# Fitting a nanobody to a bacterial CBS domain protein

The target is a bacterial CBS domain-containing protein. Its site is a largely helical surface, bordered by strands and loops, where acidic side chains lie among hydrophobic ones.

Target sequence: MLHIRDIMTTRVATVSMDDRLSVIKEIFEQAHFRHLLVLEEEELVGVISDRDLFRAISPYLDSEAEMSRDTETLNRRAHQIMSRHPITIAPQLTVREGVKLMLEKNVSCLPVLENGALVGIISWKDLLRAALDSDAF

Starting nanobody: QLQLVESGGGLVQPGGSLRLSCEASGFTFSISLVYWYRQAPGKQRELVAFITSSGSPNYADSVKGRFTISRDNAKNTVYLQMNSLRPEDTAIYYCAKYTTENHNVVTYWGKGTPVTVSS

Modelled complex:
């Protein structure tokens, strides 16, 4: 029986509430993260997906149509676009329980908290990979 | 190995000009955003300007119209032209690059170049 702690990503990409979207954009571009966790003094306060970022910044960035005003969207802060009060999961829950929670709450990732401390993150990709491996194939 | 080396700081009178350089190595410069920060004594480090990979600048309000950021991809160098300098511009100026290492966000800082604006 697989549990969330067995498949979760423990090296979680995080930013602070006051980080600019320029930094967040560069992180998403340099690494293949789909989500960033937003912290306020080590407390989880939000989540930003790559979709959240792309909705918030100018579509002309990184194109030949890019203008100085388009870079102003990069000055917005993480807390201005983040999803607050993220749905979380405990590491001792099963993978089945994780899948059920993601479906019921319609979320694409679950920060993993243990006694209030951030210990990991799990995404649809992690859950699907674990499901494939568990079929003994 | 990623390195950022600033130069061009010094002592200048109010109203004067300085041109800072940040020479970069150890990463693909042409696709990277590069930032200039500054830190005055007793204050937190603050963003001054950044430049996108396509060359579009962004400036802090306190320096708009006086500072110009530019990049030369052939020399792997970012410049900060500082005109109409004021005493409140006195700080150590750092260039910075954000990257990821083992899924962690890491900021690489240069050593800094001191700028003093005083009569």
């Amino acid at each position: 029986m697989l549990h969330i702690r067995d498949i979760m990503t423990t090296r979680v990409a995080t930013v602070s509430m006051d980080d600019r979207l320029s930094v967040i954009k560069e992180i998403f571009e340099q690494a293949h993260f789909r989500h960033l966790l937003v912290l306020e003094e080590e407390e989880l306060v939000g989540v930003i997906s790559d979709r959240d970022l792309f909705r918030a910044i100018s579509p002309y960035l990184d194109s030949e149509a890019e203008m100085s005003r388009d870079t102003e969207t990069l000055n917005r802060r993480a807390h201005q676009i983040m999803s607050r009060h993220p749905i979380t999961i405990a590491p001792q829950l099963t993978v089945r329980e994780g899948v059920k929670l993601m479906l019921e709450k319609n979320v694409s990732c679950l920060p993993v908290l243990e006694n209030g401390a951030l210990v990991g993150i799990i995404s649809w990709k992690d859950l699907l990979r674990a499901a494939l491996d568990s079929d003994a194939f | 190995q990623l390195q950022l080396v600033e130069s061009g700081g010094g002592l200048v009178q109010p109203g004067g000009s300085l041109r800072l350089s940040c020479e970069a190595s150890g990463f693909t410069f042409s696709i990277s955003l590069v930032y200039w920060y500054r830190q005055a004594p007793g204050k937190q480090r603050e963003l001054v300007a950044f430049i996108t990979s396509s060359g579009s600048p962004n400036y802090a309000d306190s320096v708009k119209g006086r500072f110009t950021i530019s990049r030369d991809n052939a020399k792997n160098t970012v410049y900060l032209q500082m005109n109409s300098l004021r005493p409140e511009d006195t700080a150590i100026y750092y260039c910075a690059k954000y990257t990821t290492e083992n899924h962690n966000v890491v900021t690489y800082w240069g050593k800094g170049t001191p700028v003093t604006v005083s009569s």

Every structure and outcome described here is a computed prediction, untested by experiment. Residues are numbered sequentially along each chain, without an antibody numbering scheme.

Initially, the binder's CDR1 sits against target Ser22 and Glu26, while CDR2 faces the target stretch from Glu66 to Asn75. CDR3 covers target Val23, Ile27 and Phe33, and its Lys97 forms a salt bridge with target Glu26. All mutations are in the binder, and each mutant is compared with its parent, the best design so far.

## The CDR1 and CDR2 face

Thr52Lys, in CDR2, makes predicted binding much weaker. The threonine lies against target Glu66 and hydrogen-bonds to it, whereas the mutant has no reliable placement. Lysine would complement the glutamate's charge, but it is probably too long for this space.

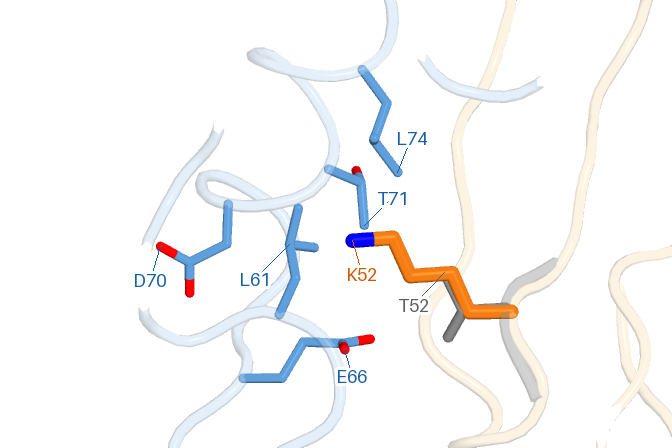
Thr52Lys overlaid on the parent's pose near target Glu66, Asp70 and Leu74, with the old side chain gray, the new one orange and target residues blue. The close-ups each come from a single predicted structure, whose polar contacts are dashed; only those that persist from model to model count as bonds in the text.

With Tyr35Ser, in CDR1, predicted binding is also much weaker. The tyrosine rests on target Ser22 and hydrogen-bonds to its backbone and to target Glu26. Serine keeps a hydroxyl but presumably cannot reach these partners, and no dependable complex emerges.

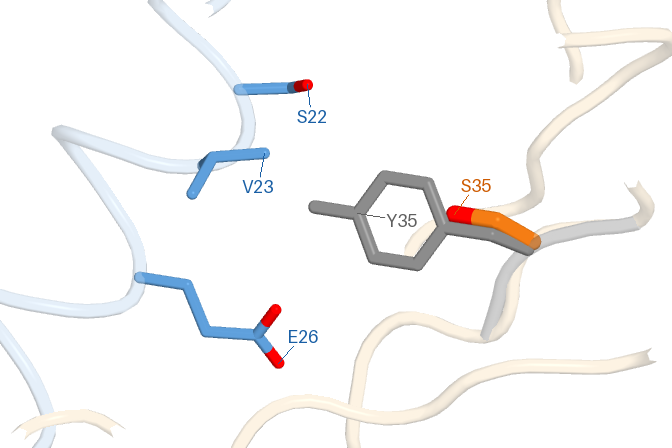
Tyr35Ser overlaid on the parent's pose beside target Ser22, Val23 and Glu26.

## The helical surface and its margins

Pro57Thr in CDR2 and His103Leu in CDR3 together give stronger predicted binding, and both are carried forward. Position 57 keeps its backbone hydrogen bond to target Thr71. Leu103 touches target Phe33, as the histidine did, and adds target Arg11, plausibly because leucine suits both an aromatic ring and arginine's aliphatic stem.

Contacts shift elsewhere too. Binder Leu33 gains contact with target Val23, and binder Tyr37 and Ser53 gain hydrogen bonds to target Arg20 and Glu26, respectively. Binder Leu33 and Tyr35 lose their hydrogen bonds to target Glu26, as does binder Thr52 to target Glu66. Neither mutation can be credited alone.

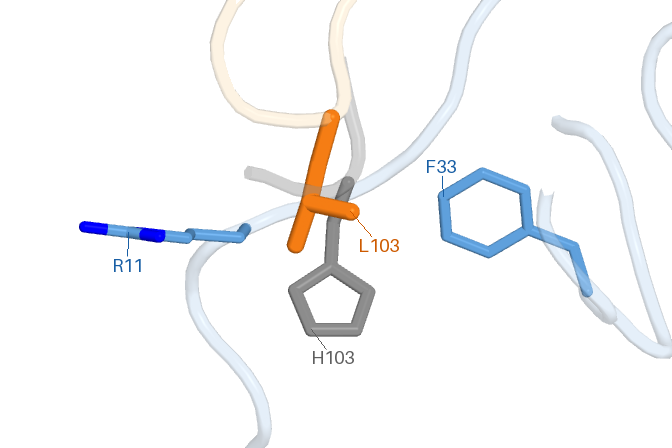
His103Leu beside target Arg11 and Phe33.

Combining Leu33Val in CDR1 with Tyr98Phe in CDR3 leaves predicted binding far weaker. In the parent, Leu33 covers target Ser22, Val23 and Glu26, and Tyr98 also leans on Val23. The mutations shorten one side chain and remove the other's hydroxyl, but the mutant's placement is too uncertain to show which matters.

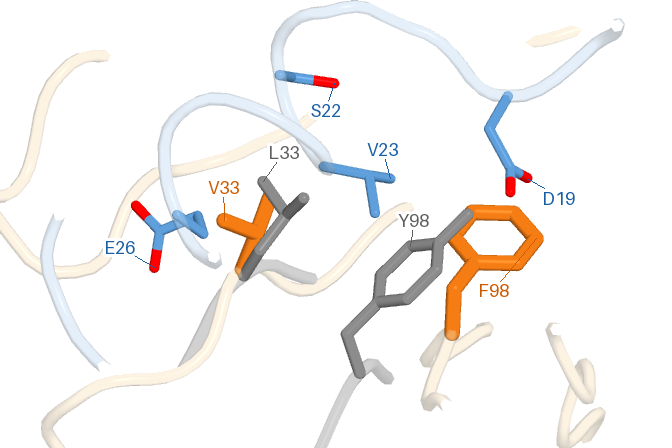
Leu33Val and Tyr98Phe overlaid on the parent's pose near target Asp19, Ser22, Val23 and Glu26.

The pair Tyr35Trp and Thr52Arg is predicted to bind much more weakly. The parent's Tyr35 hydrogen-bonds to target Ser22, while its Thr52 only grazes target Glu26 and Leu74. Both replacements are larger, and tryptophan lacks the hydroxyl, so crowding or a lost bond could explain why no clear binding mode remains.

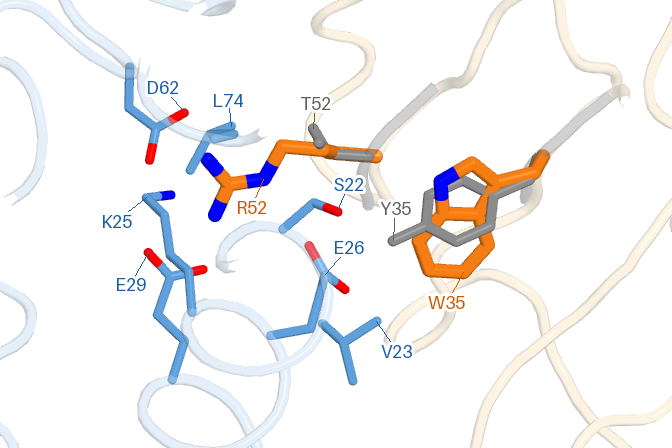
Tyr35Trp and Thr52Arg overlaid on the parent's pose near target Ser22, Glu26, Asp62 and Leu74.

Ser53Gly in CDR2 with Val105Ala in CDR3 gives weaker predicted binding. Ser53 hydrogen-bonds to target Glu26 through backbone and side chain, whereas glycine makes no lasting contact. Val105 rests on target Ile27, whereas alanine merely brushes target Thr14 and Asp19. The bond from binder Tyr37 to target Arg20 also disappears. Trimming these side chains seems to remove contacts without compensation.

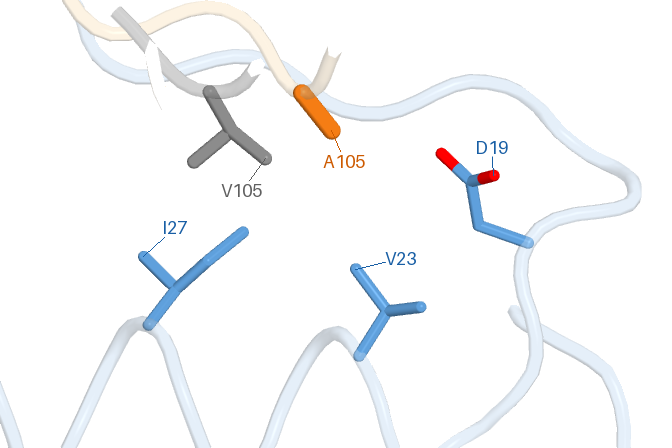
Val105Ala near target Asp19, Val23 and Ile27.

When Leu33Val is paired with Tyr98Arg, predicted binding is much weaker. Both original residues touch target Val23, and the mutant finds no convincing orientation. A flexible, charged arginine may be a poor substitute for a ring against valine, although its effect is not isolated.

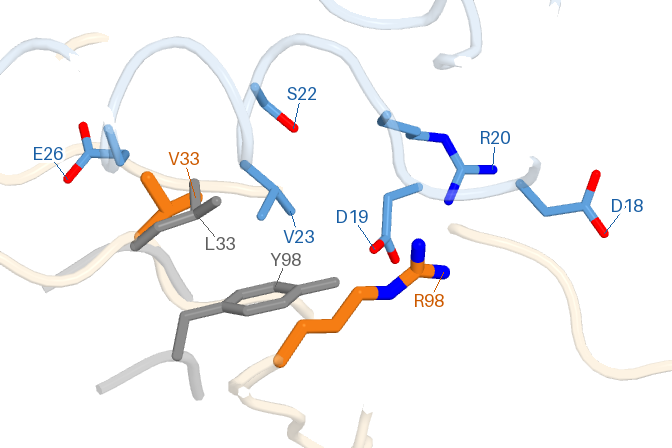
Leu33Val and Tyr98Arg overlaid on the parent's pose near target Asp19, Arg20, Val23 and Glu26.

For Ile31Phe in CDR1 plus Phe50Leu in CDR2, modelled binding is far weaker. The parent's Ile31 lies against target Glu26 and Gln30, and its Phe50 spans target Ser22 and Leu74. Added bulk at 31 or loss of the broad ring at 50 might spoil the fit, but the mutant's geometry is unreliable.

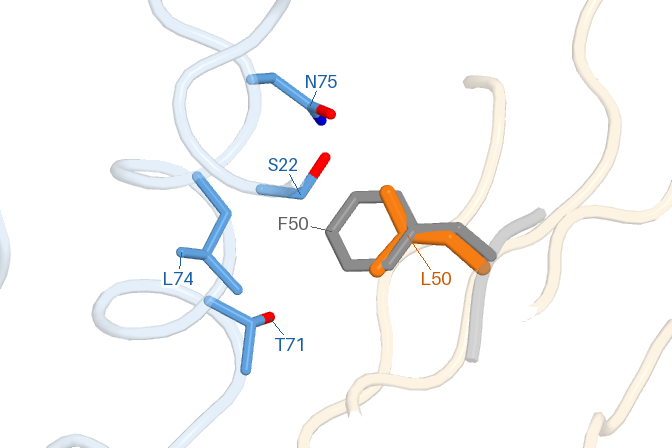
Phe50Leu among target Ser22, Thr71, Leu74 and Asn75.

## Around the target's acidic residues

Ser30Met in CDR1 and Ser56Pro in CDR2 make predicted binding much weaker. Binder Ser30 scarcely reaches target Gln30, but Ser56 hydrogen-bonds to target Glu66. Proline cannot donate that bond and also constrains the backbone. It is a plausible cause of the poorly defined complex, though methionine may contribute.

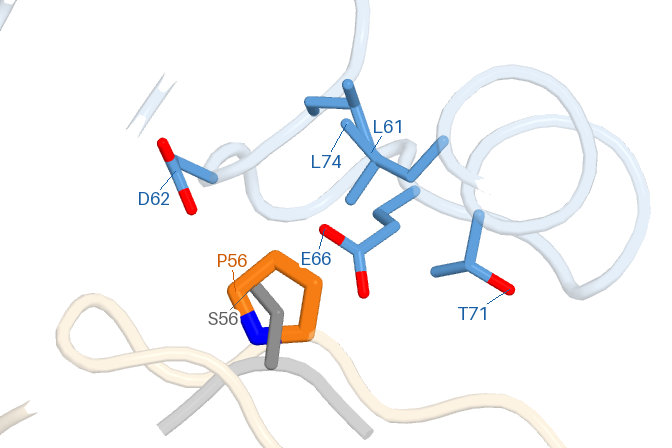
Ser56Pro near target Asp62, Glu66 and Thr71.

Leu33Val together with Thr99Asp, in CDR3, yields far weaker predicted binding. Leu33 sits on the target helix around Glu26, while Thr99 has no persistent partner in this parent. The mutant cannot be placed reliably, and the contacts do not explain why. Extra negative charge near an acidic surface is one possibility.

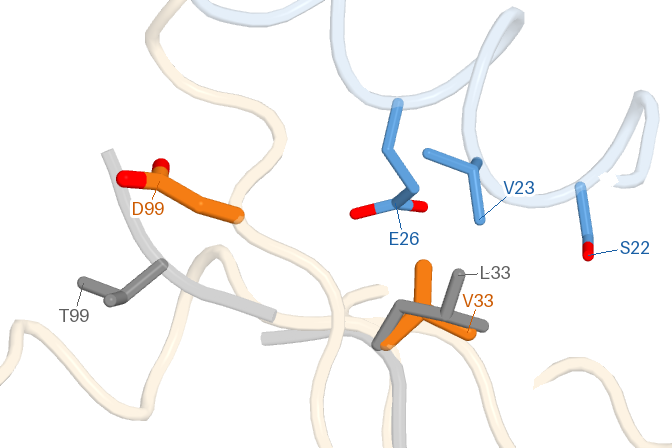
Leu33Val and Thr99Asp overlaid on the parent's pose beside target Ser22, Val23 and Glu26.

Ser56His on its own is predicted to bind much more weakly. The serine hydrogen-bonds to target Glu66, whereas histidine leaves no trustworthy arrangement. Since histidine can also donate a hydrogen bond, the result suggests that size and geometry matter here.

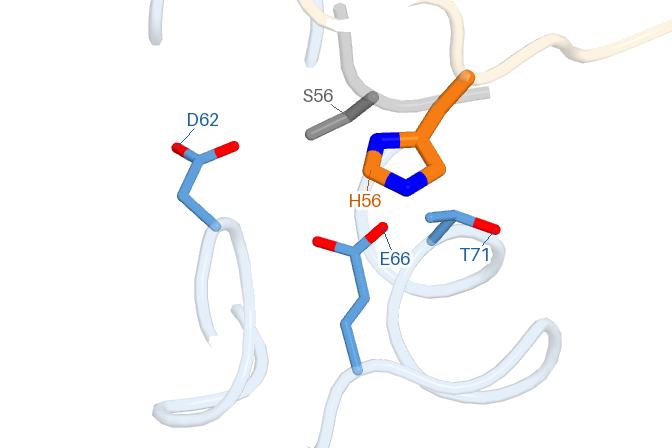
Ser56His beside target Asp62, Glu66 and Thr71.

After Asn58Asp, in CDR2, predicted binding is far weaker. The asparagine hydrogen-bonds to target Thr71, Glu72 and Asn75, and the mutant has no well-defined position. Aspartate has nearly the same shape, which points to chemistry as the cause: it lacks the amide's donor group and would put a negative charge beside target Glu72.

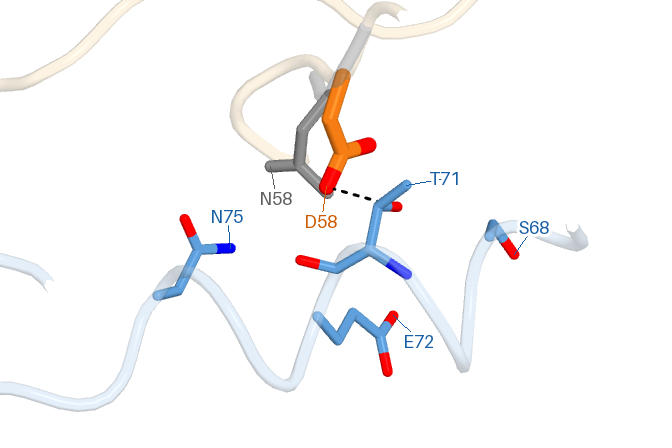
Asn58Asp among target Ser68, Thr71, Glu72 and Asn75.

Leu33Pro with Ser56Met also gives much weaker predicted binding. It replaces both the leucine against target Ser22, Val23 and Glu26 and the hydroxyl bonded to target Glu66, leaving the complex uncertain. Proline may distort CDR1, and methionine's bulk may be unsuitable where a small polar residue appears to fit.

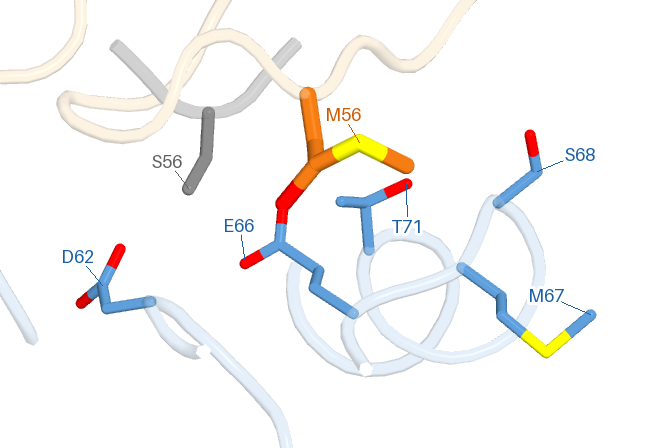
Ser56Met near target Asp62, Glu66, Met67 and Thr71.

## CDR3 and the neighbouring CDR1

Asn104Arg, in CDR3, makes predicted binding stronger and is carried forward. The asparagine only skims target Val12, but the longer, positive arginine forms a salt bridge with target Glu42. Next to it, binder Leu103 gains packing against target Val12 and Ala13 and a backbone-to-backbone hydrogen bond with target Thr14, while binder Val105 leaves target Ile27. The salt bridge may help hold the loop along the target strand.

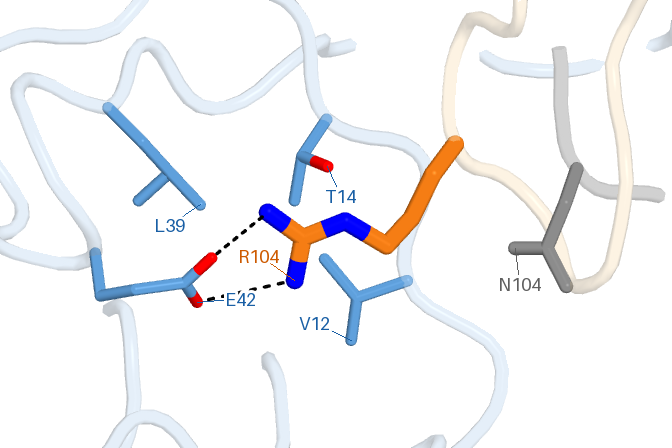
Asn104Arg near target Val12, Thr14, Leu39 and Glu42.

With Leu33Val and the CDR3 mutation Thr100Met, predicted binding is stronger, and this mutant becomes the parent. Val33 gives up target Ser22 and Val23 but stays against Glu26, adding a backbone hydrogen bond to it. Met100 touches target Ile27, as threonine did, and may be a better hydrophobic partner. Binder Ile31 gains a backbone hydrogen bond and packing with target Gln30, and framework Lys64 forms a salt bridge with target Glu72. Binder Ser53 loses its bonds to target Glu26, and binder Asn58 its packing on target Thr71.

Leu33Val has now appeared in mutants with opposite outcomes. Valine is evidently tolerated here, but both its partner mutation and the parent have changed, so its own effect remains unknown.

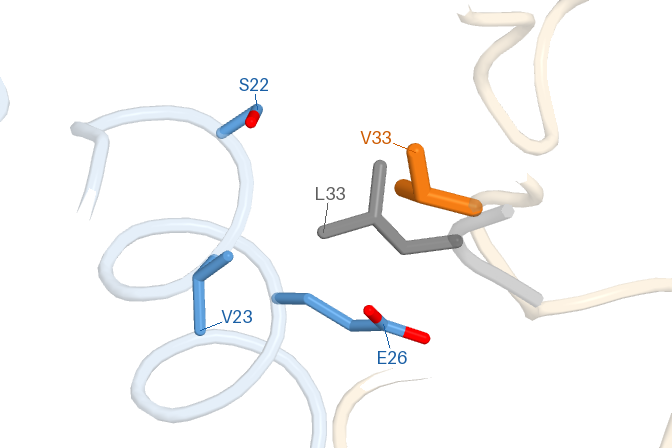
Leu33Val beside target Ser22, Val23 and Glu26.

Ile31Arg and Tyr35Phe, both in CDR1, make predicted binding much weaker. The nanobody adopts a different pose. Arg31 keeps the backbone bond to target Gln30 but loses the isoleucine's packing. Phe35 lacks the hydroxyl that bonded to target Ser22 and lies against target Ala31 instead. That hydroxyl may help orient the binder, although the arginine could also drive the shift.

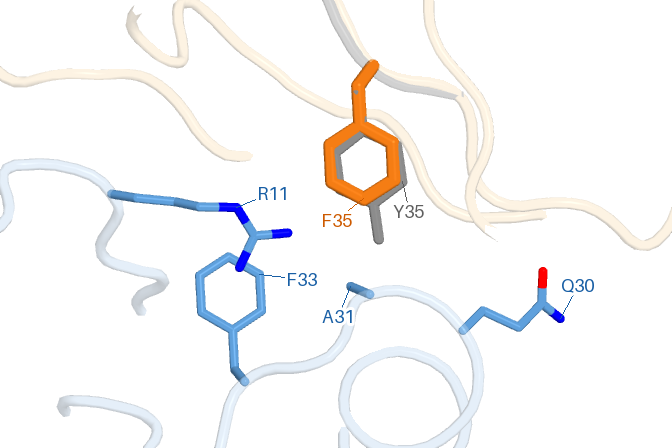
Tyr35Phe, with the parent overlaid on the new pose, near target Arg11, Gln30, Ala31 and Phe33.

## The whole interface

The best design carries Leu33Val, Pro57Thr, Thr100Met, His103Leu and Asn104Arg. Its predicted binding is much stronger than that of the starting nanobody, and its interface is modelled with confidence.

Final nanobody: QLQLVESGGGLVQPGGSLRLSCEASGFTFSISVVYWYRQAPGKQRELVAFITSSGSTNYADSVKGRFTISRDNAKNTVYLQMNSLRPEDTAIYYCAKYTMENLRVVTYWGKGTPVTVSS

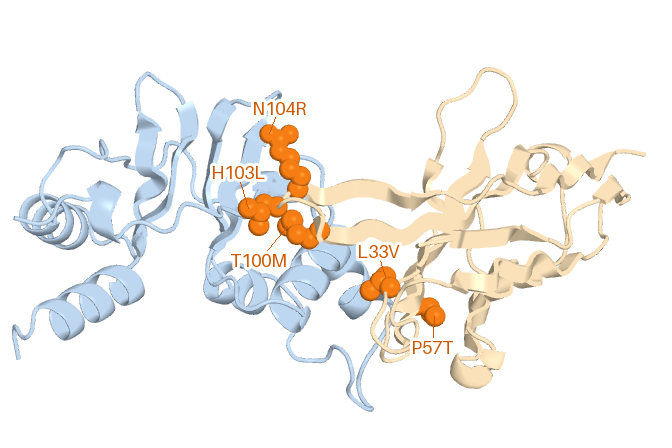
The final complex, with the target pale blue, the binder pale orange and side chains that differ from the start as orange spheres.

On the target helix from Ser22 to Gln30, the predictions favor hydrophobic cover with well-placed polar groups. The binder supplies Tyr35 for target Ser22, Phe50 across Ser22 and Leu74, Tyr98 on Val23, and positive Lys97 opposite Glu26. Nonpolar side chains at binder positions 31, 33, 100 and 105 surround them.

In CDR2, they favor compact, neutral hydrogen-bonding residues: Ser56 facing target Asp62 and Glu66, and Asn58 facing target Thr71, Glu72 and Asn75. In CDR3, they favor hydrophobic Leu103 against target Arg11 to Ala13 and Phe33, with a long, positive Arg104 reaching target Glu42.

The clearest changes to avoid, each predicted to weaken binding on its own, are shrinking binder Tyr35, placing a long, charged side chain at 52, adding bulk at 56 and making 58 acidic. Positive charge appears to suit this acidic surface only where the side chain has room to reach its partner.